Biochemist: What is the starting design, and how does it sit on its target?

The target is a NUDIX hydrolase from Candidatus Woesebacteria: MDFYDLPKGKALLVSQKALIKKQSRLLVLKNTTDNPQWELPGGLLEMGEDMESGLKREVKEETGIEISVEKLVATWDYWLESFRFKDNKVLDVRVIGLAYFCSKTGGKIKLSHEHSQYKWTTKRELLNLNLALNSKIAIKAYINNKF

The starting nanobody is: QVQLQESGGGLVQAGGSLRLSCAASERISDNTLLGWFRQGPGKEREFAAAILWIGDDTYYADSVKGRFTISRDNDKNTVYLQMNSLKPDDTAVYYCAARYLYNVYGTDEPEKYKYWGQGTQVTVSS

Computed backbone of the complex, before any changes:
């Protein structure tokens, strides 16, 4: 019986984004990087968590709010060649993205240190924002109903 | 790795039209920017047009705006360059090229593109 070999120097990651609704508006967060950009709440799924718990954790960490995770509404993928991680590892990374509609069920917005601002913005305004590329891709996938 | 194959080149009279195709060997990721560069006789390779695979973001060199249209077909993993109102100055080898886009810088810079086709000759006669 042959075993699968894992590719060296490569990673496959799952990114989850929350489309948190408030009537006709969606929550976006402005990051605190050297070139600040707007992004959707969410993050990478960790090995020890199911998908719903992972998304709820990321949203709670970033915004302080609780959510219900509802319908999957888009998927996307992207490739990062020779990406440098914080520990100085350099890997070719493929990211599979999942976007879910979510509703706020509790809490008050209190941003973590990762974000300086938030706003509730319309679907139309989303593409006019200075978006981080991964969130721009997620939003385009959502707008195009891509699965 | 992605392999790119151009087709549709040929000889055409000035004022005419031609459509180039660029087929990719495998499914194209959503952050892929595919573009066309051209190299005329005695000239350096120059940008013509590019399209981001997801969405409608297109980019054109000033020299081709209004005459060339870039488009894509997801099902065929193919990008097209529709070239209208062709001029003798459009005579060149046209190369299809691809890169993964991390940010919107350098969409027209050939050194940022990692994957290249073999090229297809377009000749525009007077």
């Amino acid at each position: 019986m042959d075993f699968y070999d894992l590719p060296k120097g490569k990673a496959l990651l799952v990114s989850q984004k929350a489309l948190i609704k408030k009537q006709s508006r969606l929550l976006v967060l402005k990051n605190t990087t050297d070139n600040p950009q707007w992004e959707l709440p969410g993050g990478l799924l960790e090995m020890g968590e199911d998908m719903e718990s992972g998304l709820k954790r990321e949203v709670k960490e970033e915004t302080g709010i609780e959510i219900s995770v509802e319908k999957l509404v888009a998927t996307w993928d992207y490739w990062l060649e020779s990406f440098r991680f914080k520990d100085n590892k350099v890997l070719d990374v493929r990211v599979i993205g999942l976007a879910y509609f979510c509703s706020k069920t509790g809490g008050k917005i209190k941003l973590s240190h990762e974000h300086s601002q938030y706003k509730w913005t319309t679907k139309r305004e989303l593409l006019n924002l200075n978006l981080a590329l991964n969130s721009k891709i997620a939003i385009k996938a959502y707008i195009n109903n891509k699965f | 790795q992605v392999q790119l194959q151009e087709s549709g080149g040929g000889l055409v009279q000035a004022g005419g039209s031609l459509r180039l195709s660029c087929a990719a060997s495998e499914r194209i990721s959503d952050n892929t920017l595919l573009g066309w560069f051209r190299q005329g006789p005695g000239k350096e390779r120059e940008f013509a047009a590019a399209i981001l695979w997801i969405g409608d973001d297109t980019y054109y060199a000033d020299s081709v705006k209004g005459r060339f249209t870039i488009s894509r077909d997801n099902d065929k993993n193919t990008v097209y360059l529709q070239m209208n109102s062709l001029k003798p100055d459009d005579t060149a080898v046209y190369y299809c090229a691809a890169r993964y886009l991390y940010n919107v810088y350098g969409t027209d810079e050939p050194e940022k593109y990692k994957y290249w086709g073999q090229g297809t000759q377009v000749t525009v006669s007077s």

Structural biologist: All structures and outcomes here are computed, not measured. Numbering runs sequentially along each chain, without an antibody scheme. CDR1 lies along the target strand around Asp77 to Trp79, CDR2 meets the helix bearing Lys136 and Lys140, and CDR3 reaches the target's Leu80, Glu81 and Leu133. Each step modifies the template, the best design so far.

Biochemist: What does p.Ser29Asp/p.Tyr102Trp do?

Structural biologist: Ser29 grazes target Asp77 to Trp79, while Tyr102 packs against target Leu80 and hydrogen-bonds to Glu81's backbone. The variant scores far below the template, with no reliable pose. Charge repulsion from target Asp77 or tryptophan's bulk could be responsible.

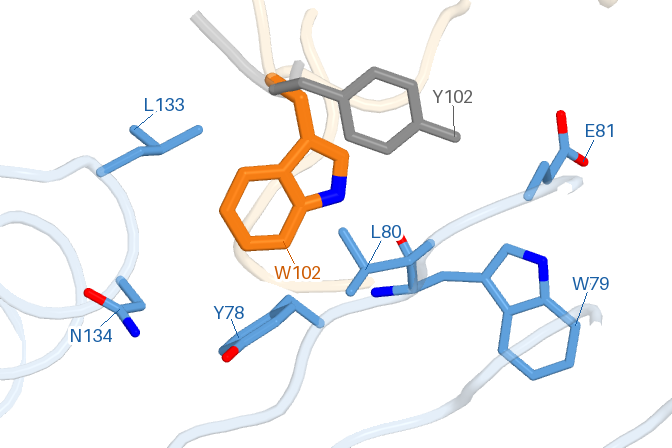
Binder p.Tyr102Trp, overlaid on the template's pose near target Leu80 and Glu81, with the old side chain gray, the new one orange and target residues blue. Here and below, any dashes link polar atoms that lie close in one sampled model; only those that persist from model to model count as bonds in the text.

Biochemist: And p.Tyr100Asn/p.Gly106Ser/p.Glu109Pro, all in CDR3?

Structural biologist: Tyr100 rests on target Trp79 and Glu81; the other two make no lasting contact. This scores below the template, and its placement is uncertain. Losing the ring may matter, as may restricting the loop's backbone.

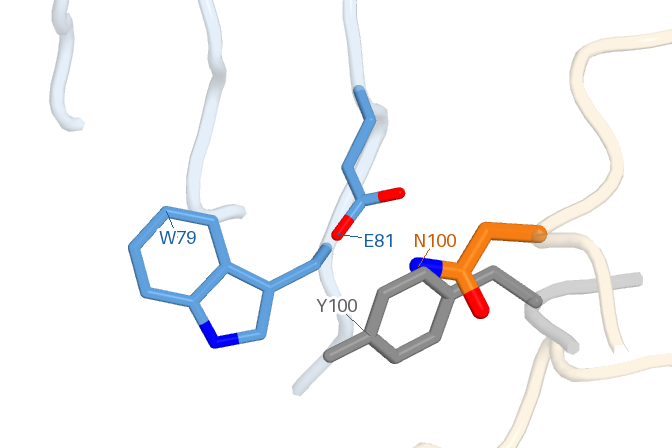
Binder p.Tyr100Asn beside target Trp79 and Glu81.

Biochemist: What about p.Asp57Glu/p.Leu101Trp?

Structural biologist: Asp57 forms salt bridges with target Lys136 and Lys140, and Leu101 leans on target Leu133. The score falls far below the template's, and no convincing pose emerges. Glutamate keeps the charge, so I suspect the bulky tryptophan, though neither substitution is isolated.

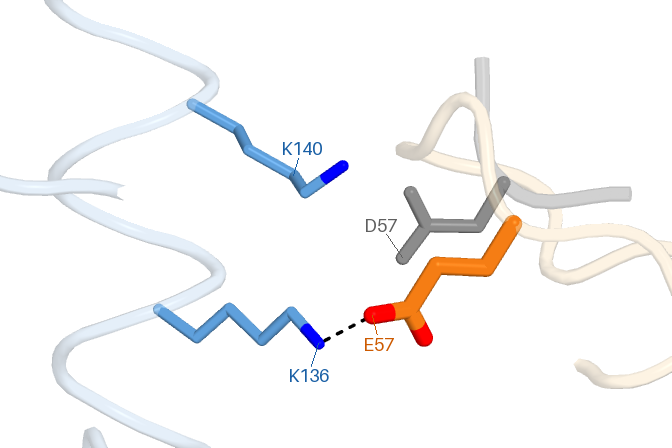
Binder p.Asp57Glu with target Lys136 and Lys140.

Biochemist: How does p.Asn103Tyr/p.Tyr115Ala fare?

Structural biologist: Asn103 brushes target Leu133, and Tyr115 hydrogen-bonds to target Glu81. It scores about level with the template, which stays. Neither new residue holds a contact, and the pose shifts, bringing binder Tyr102 against target Phe83. Such new packing may offset the lost bond.

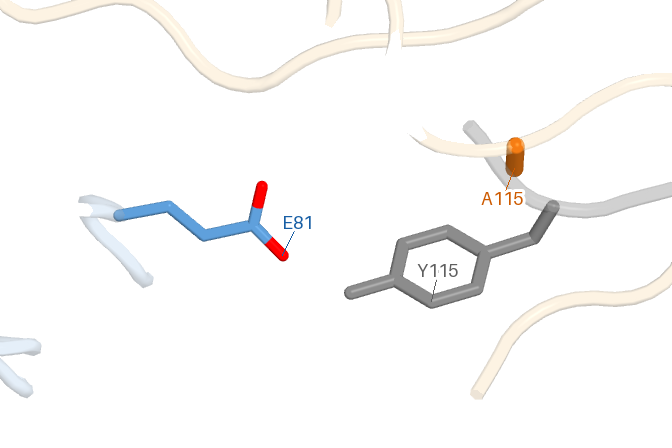
Binder p.Tyr115Ala near target Glu81.

Biochemist: Suppose we take p.Asn31Phe/p.Leu101Phe?

Structural biologist: Asn31 packs against target Tyr78 and hydrogen-bonds to Trp79's backbone; Leu101 contacts target Leu133. Together the substitutions score far below the template, leaving the pose unresolved. Phenylalanine cannot make that side-chain hydrogen bond, and either ring might crowd the interface.

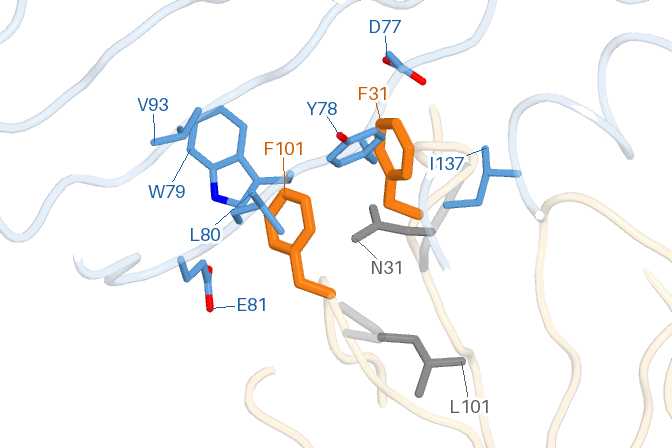
Binder p.Asn31Phe/p.Leu101Phe, overlaid on the template's pose near target Tyr78, Trp79 and Leu80.

Biochemist: What happens with p.Ser29Pro/p.Tyr102Ser?

Structural biologist: Ser29 only skims the target strand, whereas Tyr102 engages target Leu80 and Glu81. This variant scores above the template and replaces it. Pro29 packs against target Trp79, while Ser102 lightly touches target Leu80 and Leu133. Proline may steady CDR1 and suit the aromatic surface, but the credit belongs to the pair.

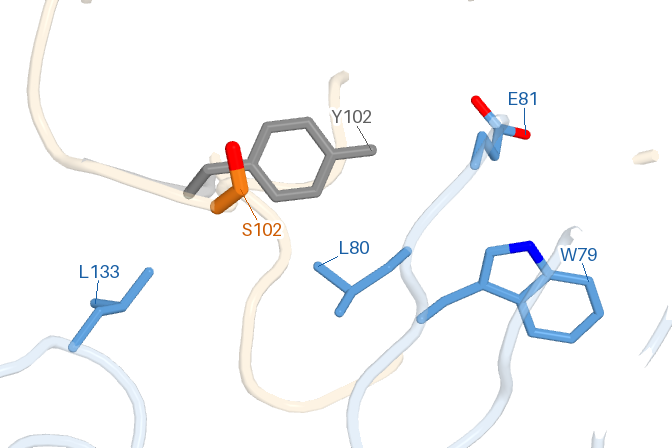
Binder p.Tyr102Ser near target Leu80, Glu81 and Leu133.

Biochemist: From there, p.Asp30Ser/p.Tyr100His?

Structural biologist: Asp30 packs on target Trp76, hydrogen-bonds to Asp77's backbone and pairs with Lys146's charge. Tyr100 covers target Trp79 and Glu81. The result scores far below the template, without a trustworthy pose. Serine forfeits the salt bridge and histidine offers a smaller ring; either could hurt.

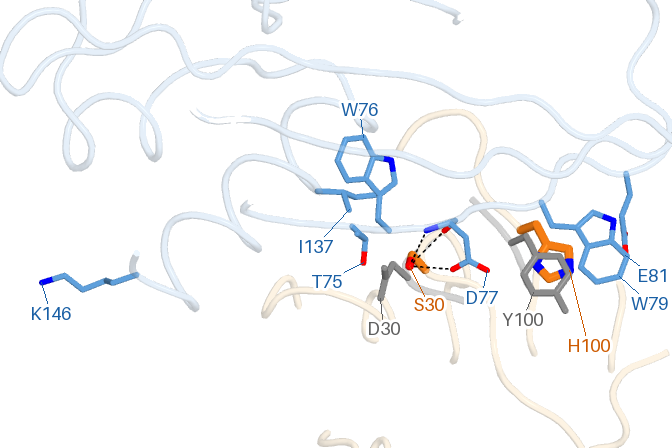
Binder p.Asp30Ser/p.Tyr100His with target Trp76, Asp77, Trp79, Glu81 and Lys146.

Biochemist: And p.Ile54Glu/p.Tyr100Leu?

Structural biologist: Ile54 sits on target Ile137, Lys140 and Ala141, and Tyr100 on target Trp79 and Glu81. Its score lands far below the template's, and the complex cannot be placed confidently. Despite the nearby lysine, a charge probably suits this greasy patch poorly, and leucine lacks tyrosine's flat face.

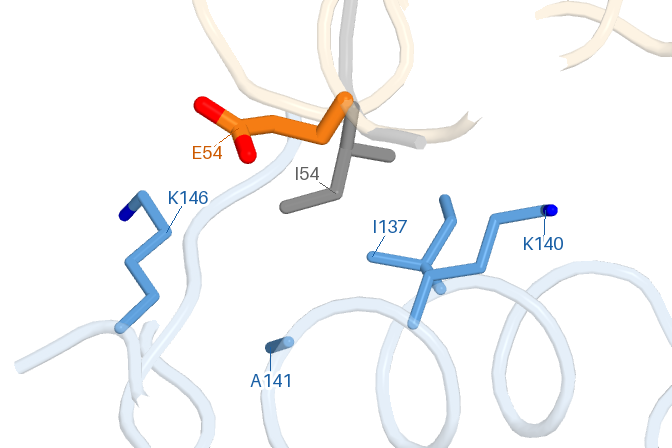
Binder p.Ile54Glu, overlaid on the template's pose near target Ile137, Lys140 and Ala141.

Biochemist: What comes of p.Pro29Asp/p.Ser102Asp?

Structural biologist: Pro29 rests on target Trp79, and Ser102 grazes target Leu80 and Leu133. This scores far below the template, with no dependable pose. Both new carboxylates would lie near nonpolar side chains and the target's acidic Asp77 or Glu81, a likely mismatch.

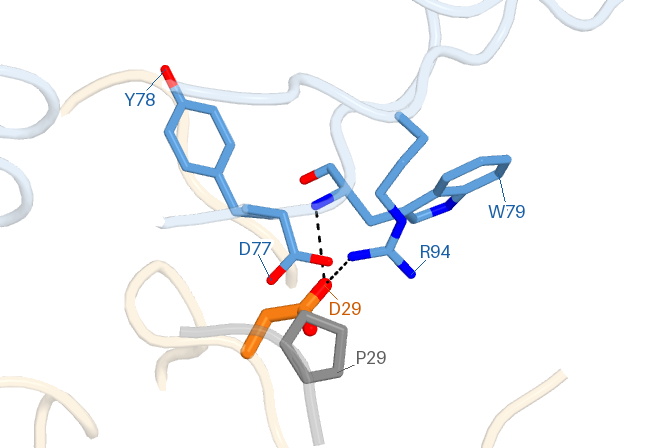
Binder p.Pro29Asp beside target Asp77, Tyr78 and Trp79.

Biochemist: How about p.Ile54Val/p.Gly55Asp/p.Asn103Arg?

Structural biologist: Ile54 packs against the target helix, Gly55 brushes target Lys140 and Asn144, and Asn103 skims target Leu133. Scoring above the template, the trio is carried forward. Val54 contacts target Lys136, Ile137 and Lys140, Asp55 gains a salt bridge to Lys136, and Arg103 remains peripheral. Binder Asp30 trades its hydrogen bonds with target Asp77 for packing on Ile137. The new charge pair and valine's fit plausibly help.

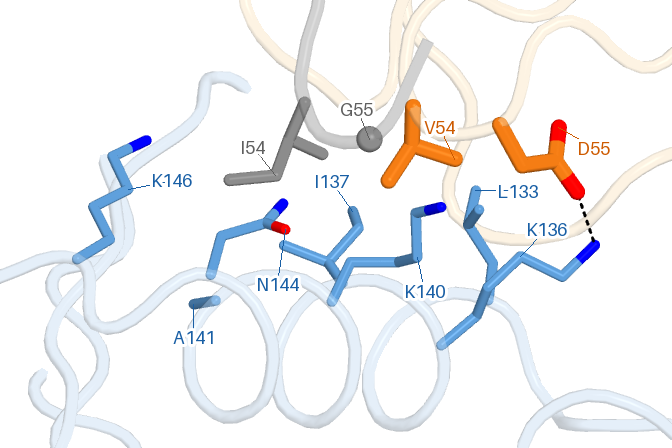
Binder p.Ile54Val/p.Gly55Asp against target Lys136, Ile137 and Lys140.

Biochemist: Then p.Leu34Met/p.Asp57Val?

Structural biologist: Neither residue steadily touches the target in this template, Asp57 having lost its salt bridges. The pair scores above it and becomes the new template. Met34 and Val57 make no steady contact either, and binder Asp30 loses its bridge to target Lys146, so the contacts don't explain the gain.

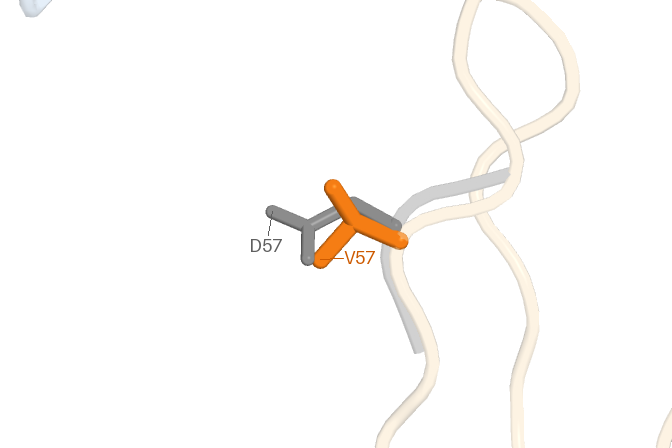
Binder p.Asp57Val, with no target residue close enough to draw.

Biochemist: What of p.Arg27Thr/p.Val54Ile?

Structural biologist: Arg27 forms a salt bridge with target Asp77, though it also lies near the target's positive Arg94 and Lys146. Val54 sits on the helix. The score drops below the template's. Thr27 makes no lasting contact, Ile54 keeps valine's partners, and the pose shifts, breaking binder Lys114's bridge to target Glu81. Losing arginine's anchor seems the likelier cause.

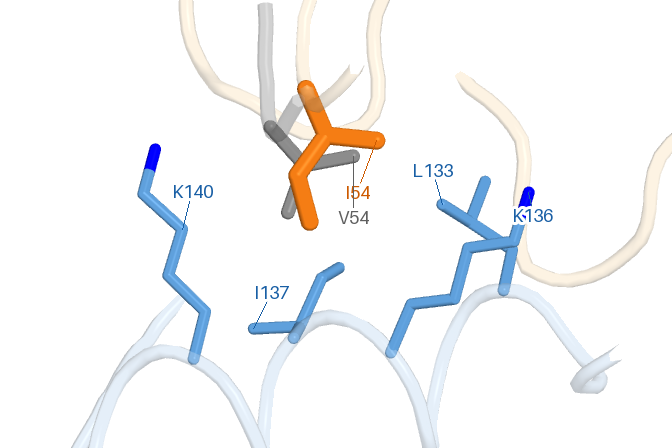
Binder p.Val54Ile with target Lys136, Ile137 and Lys140.

Biochemist: And p.Val54Ala/p.Leu101Val/p.Tyr115Ala?

Structural biologist: Val54 packs on the helix, Leu101 now just grazes target Leu80 and Leu133, and Tyr115 packs and hydrogen-bonds with target Glu81. This scores far below the template and yields no credible pose. Trimming all three probably removes too much surface, although Ala115 appeared earlier without a net cost.

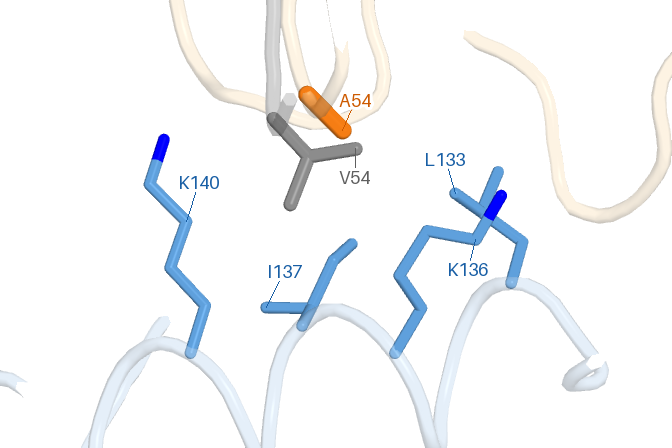
Binder p.Val54Ala near target Lys136, Ile137 and Lys140.

Biochemist: What does p.Tyr100Asn/p.Ser102Gly give?

Structural biologist: Tyr100 lies on target Trp79 and Glu81, and Ser102 now packs against target Leu80. A score far below the template's follows. Asn100 retains Trp79 but loses Glu81, and Gly102 only brushes target Leu80 and Leu133. Thinner packing and a floppier CDR3 could both contribute.

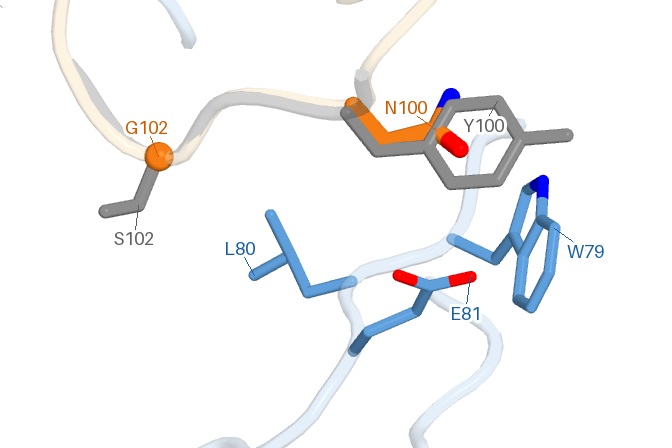
Binder p.Tyr100Asn/p.Ser102Gly beside target Trp79, Leu80 and Glu81.

Biochemist: And p.Asn31Tyr/p.Val54Phe?

Structural biologist: Asn31 contacts target Tyr78 and the Trp79 backbone, and Val54 target Lys136, Ile137 and Lys140. The variant scores far below the template. Tyr31 spreads across target Trp76, Tyr78, Leu133, Asn134 and Ile137, hydrogen-bonding to Leu133's backbone instead of Trp79's. Phe54 reaches Leu133 too, but binder Asp55 loses target Lys136. The rings apparently add packing at the expense of more useful polar contacts.

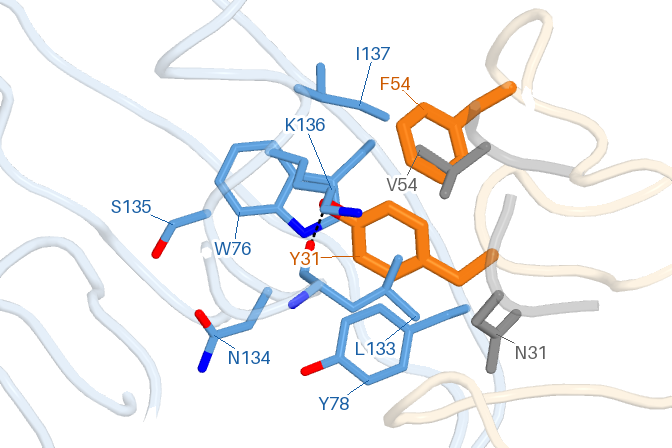
Binder p.Asn31Tyr/p.Val54Phe among target Trp76, Tyr78, Leu133, Lys136 and Ile137.

Biochemist: Which design is best overall?

Structural biologist: The one carrying p.Ser29Pro/p.Leu34Met/p.Ile54Val/p.Gly55Asp/p.Asp57Val/p.Tyr102Ser/p.Asn103Arg. It scores far above the start, and its predicted interface is moderately confident.

Its sequence is: QVQLQESGGGLVQAGGSLRLSCAASERIPDNTLMGWFRQGPGKEREFAAAILWVDDVTYYADSVKGRFTISRDNDKNTVYLQMNSLKPDDTAVYYCAARYLSRVYGTDEPEKYKYWGQGTQVTVSS

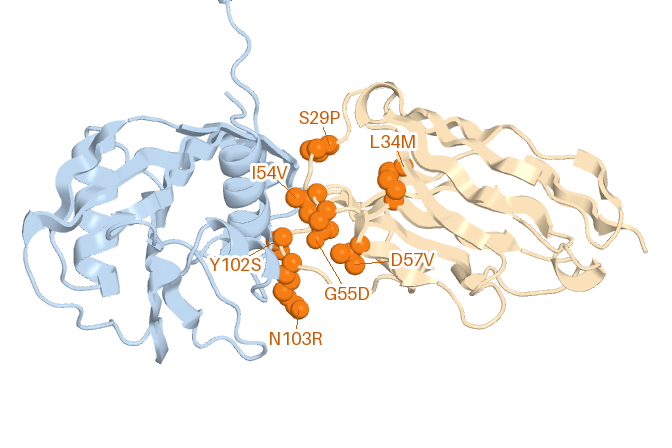
The whole final complex, with the target pale blue, the binder pale orange and side chains differing from the start as orange spheres.

Biochemist: So what does this target want from a binder?

Structural biologist: Substitutions always came in groups, so single-position preferences are inferences. Along the target strand, the predictions favor a positive Arg27 opposite Asp77, a compact Pro29 on Tyr78, and Asn31 hydrogen-bonding to Trp79's backbone. On the target helix, they favor a modest branched hydrophobe at binder position 54, an acid at 55 for Lys136, and Asp30 resting on Ile137. In CDR3, they favor aromatic Tyr100 over target Trp79, small Ser102 against target Leu80, and Lys114 pairing with target Glu81, with Tyr115 apparently more dispensable. They disfavor designs with acids at binder positions 29, 54 or 102, large rings at 31, 54 or 101, or replacements for Tyr100.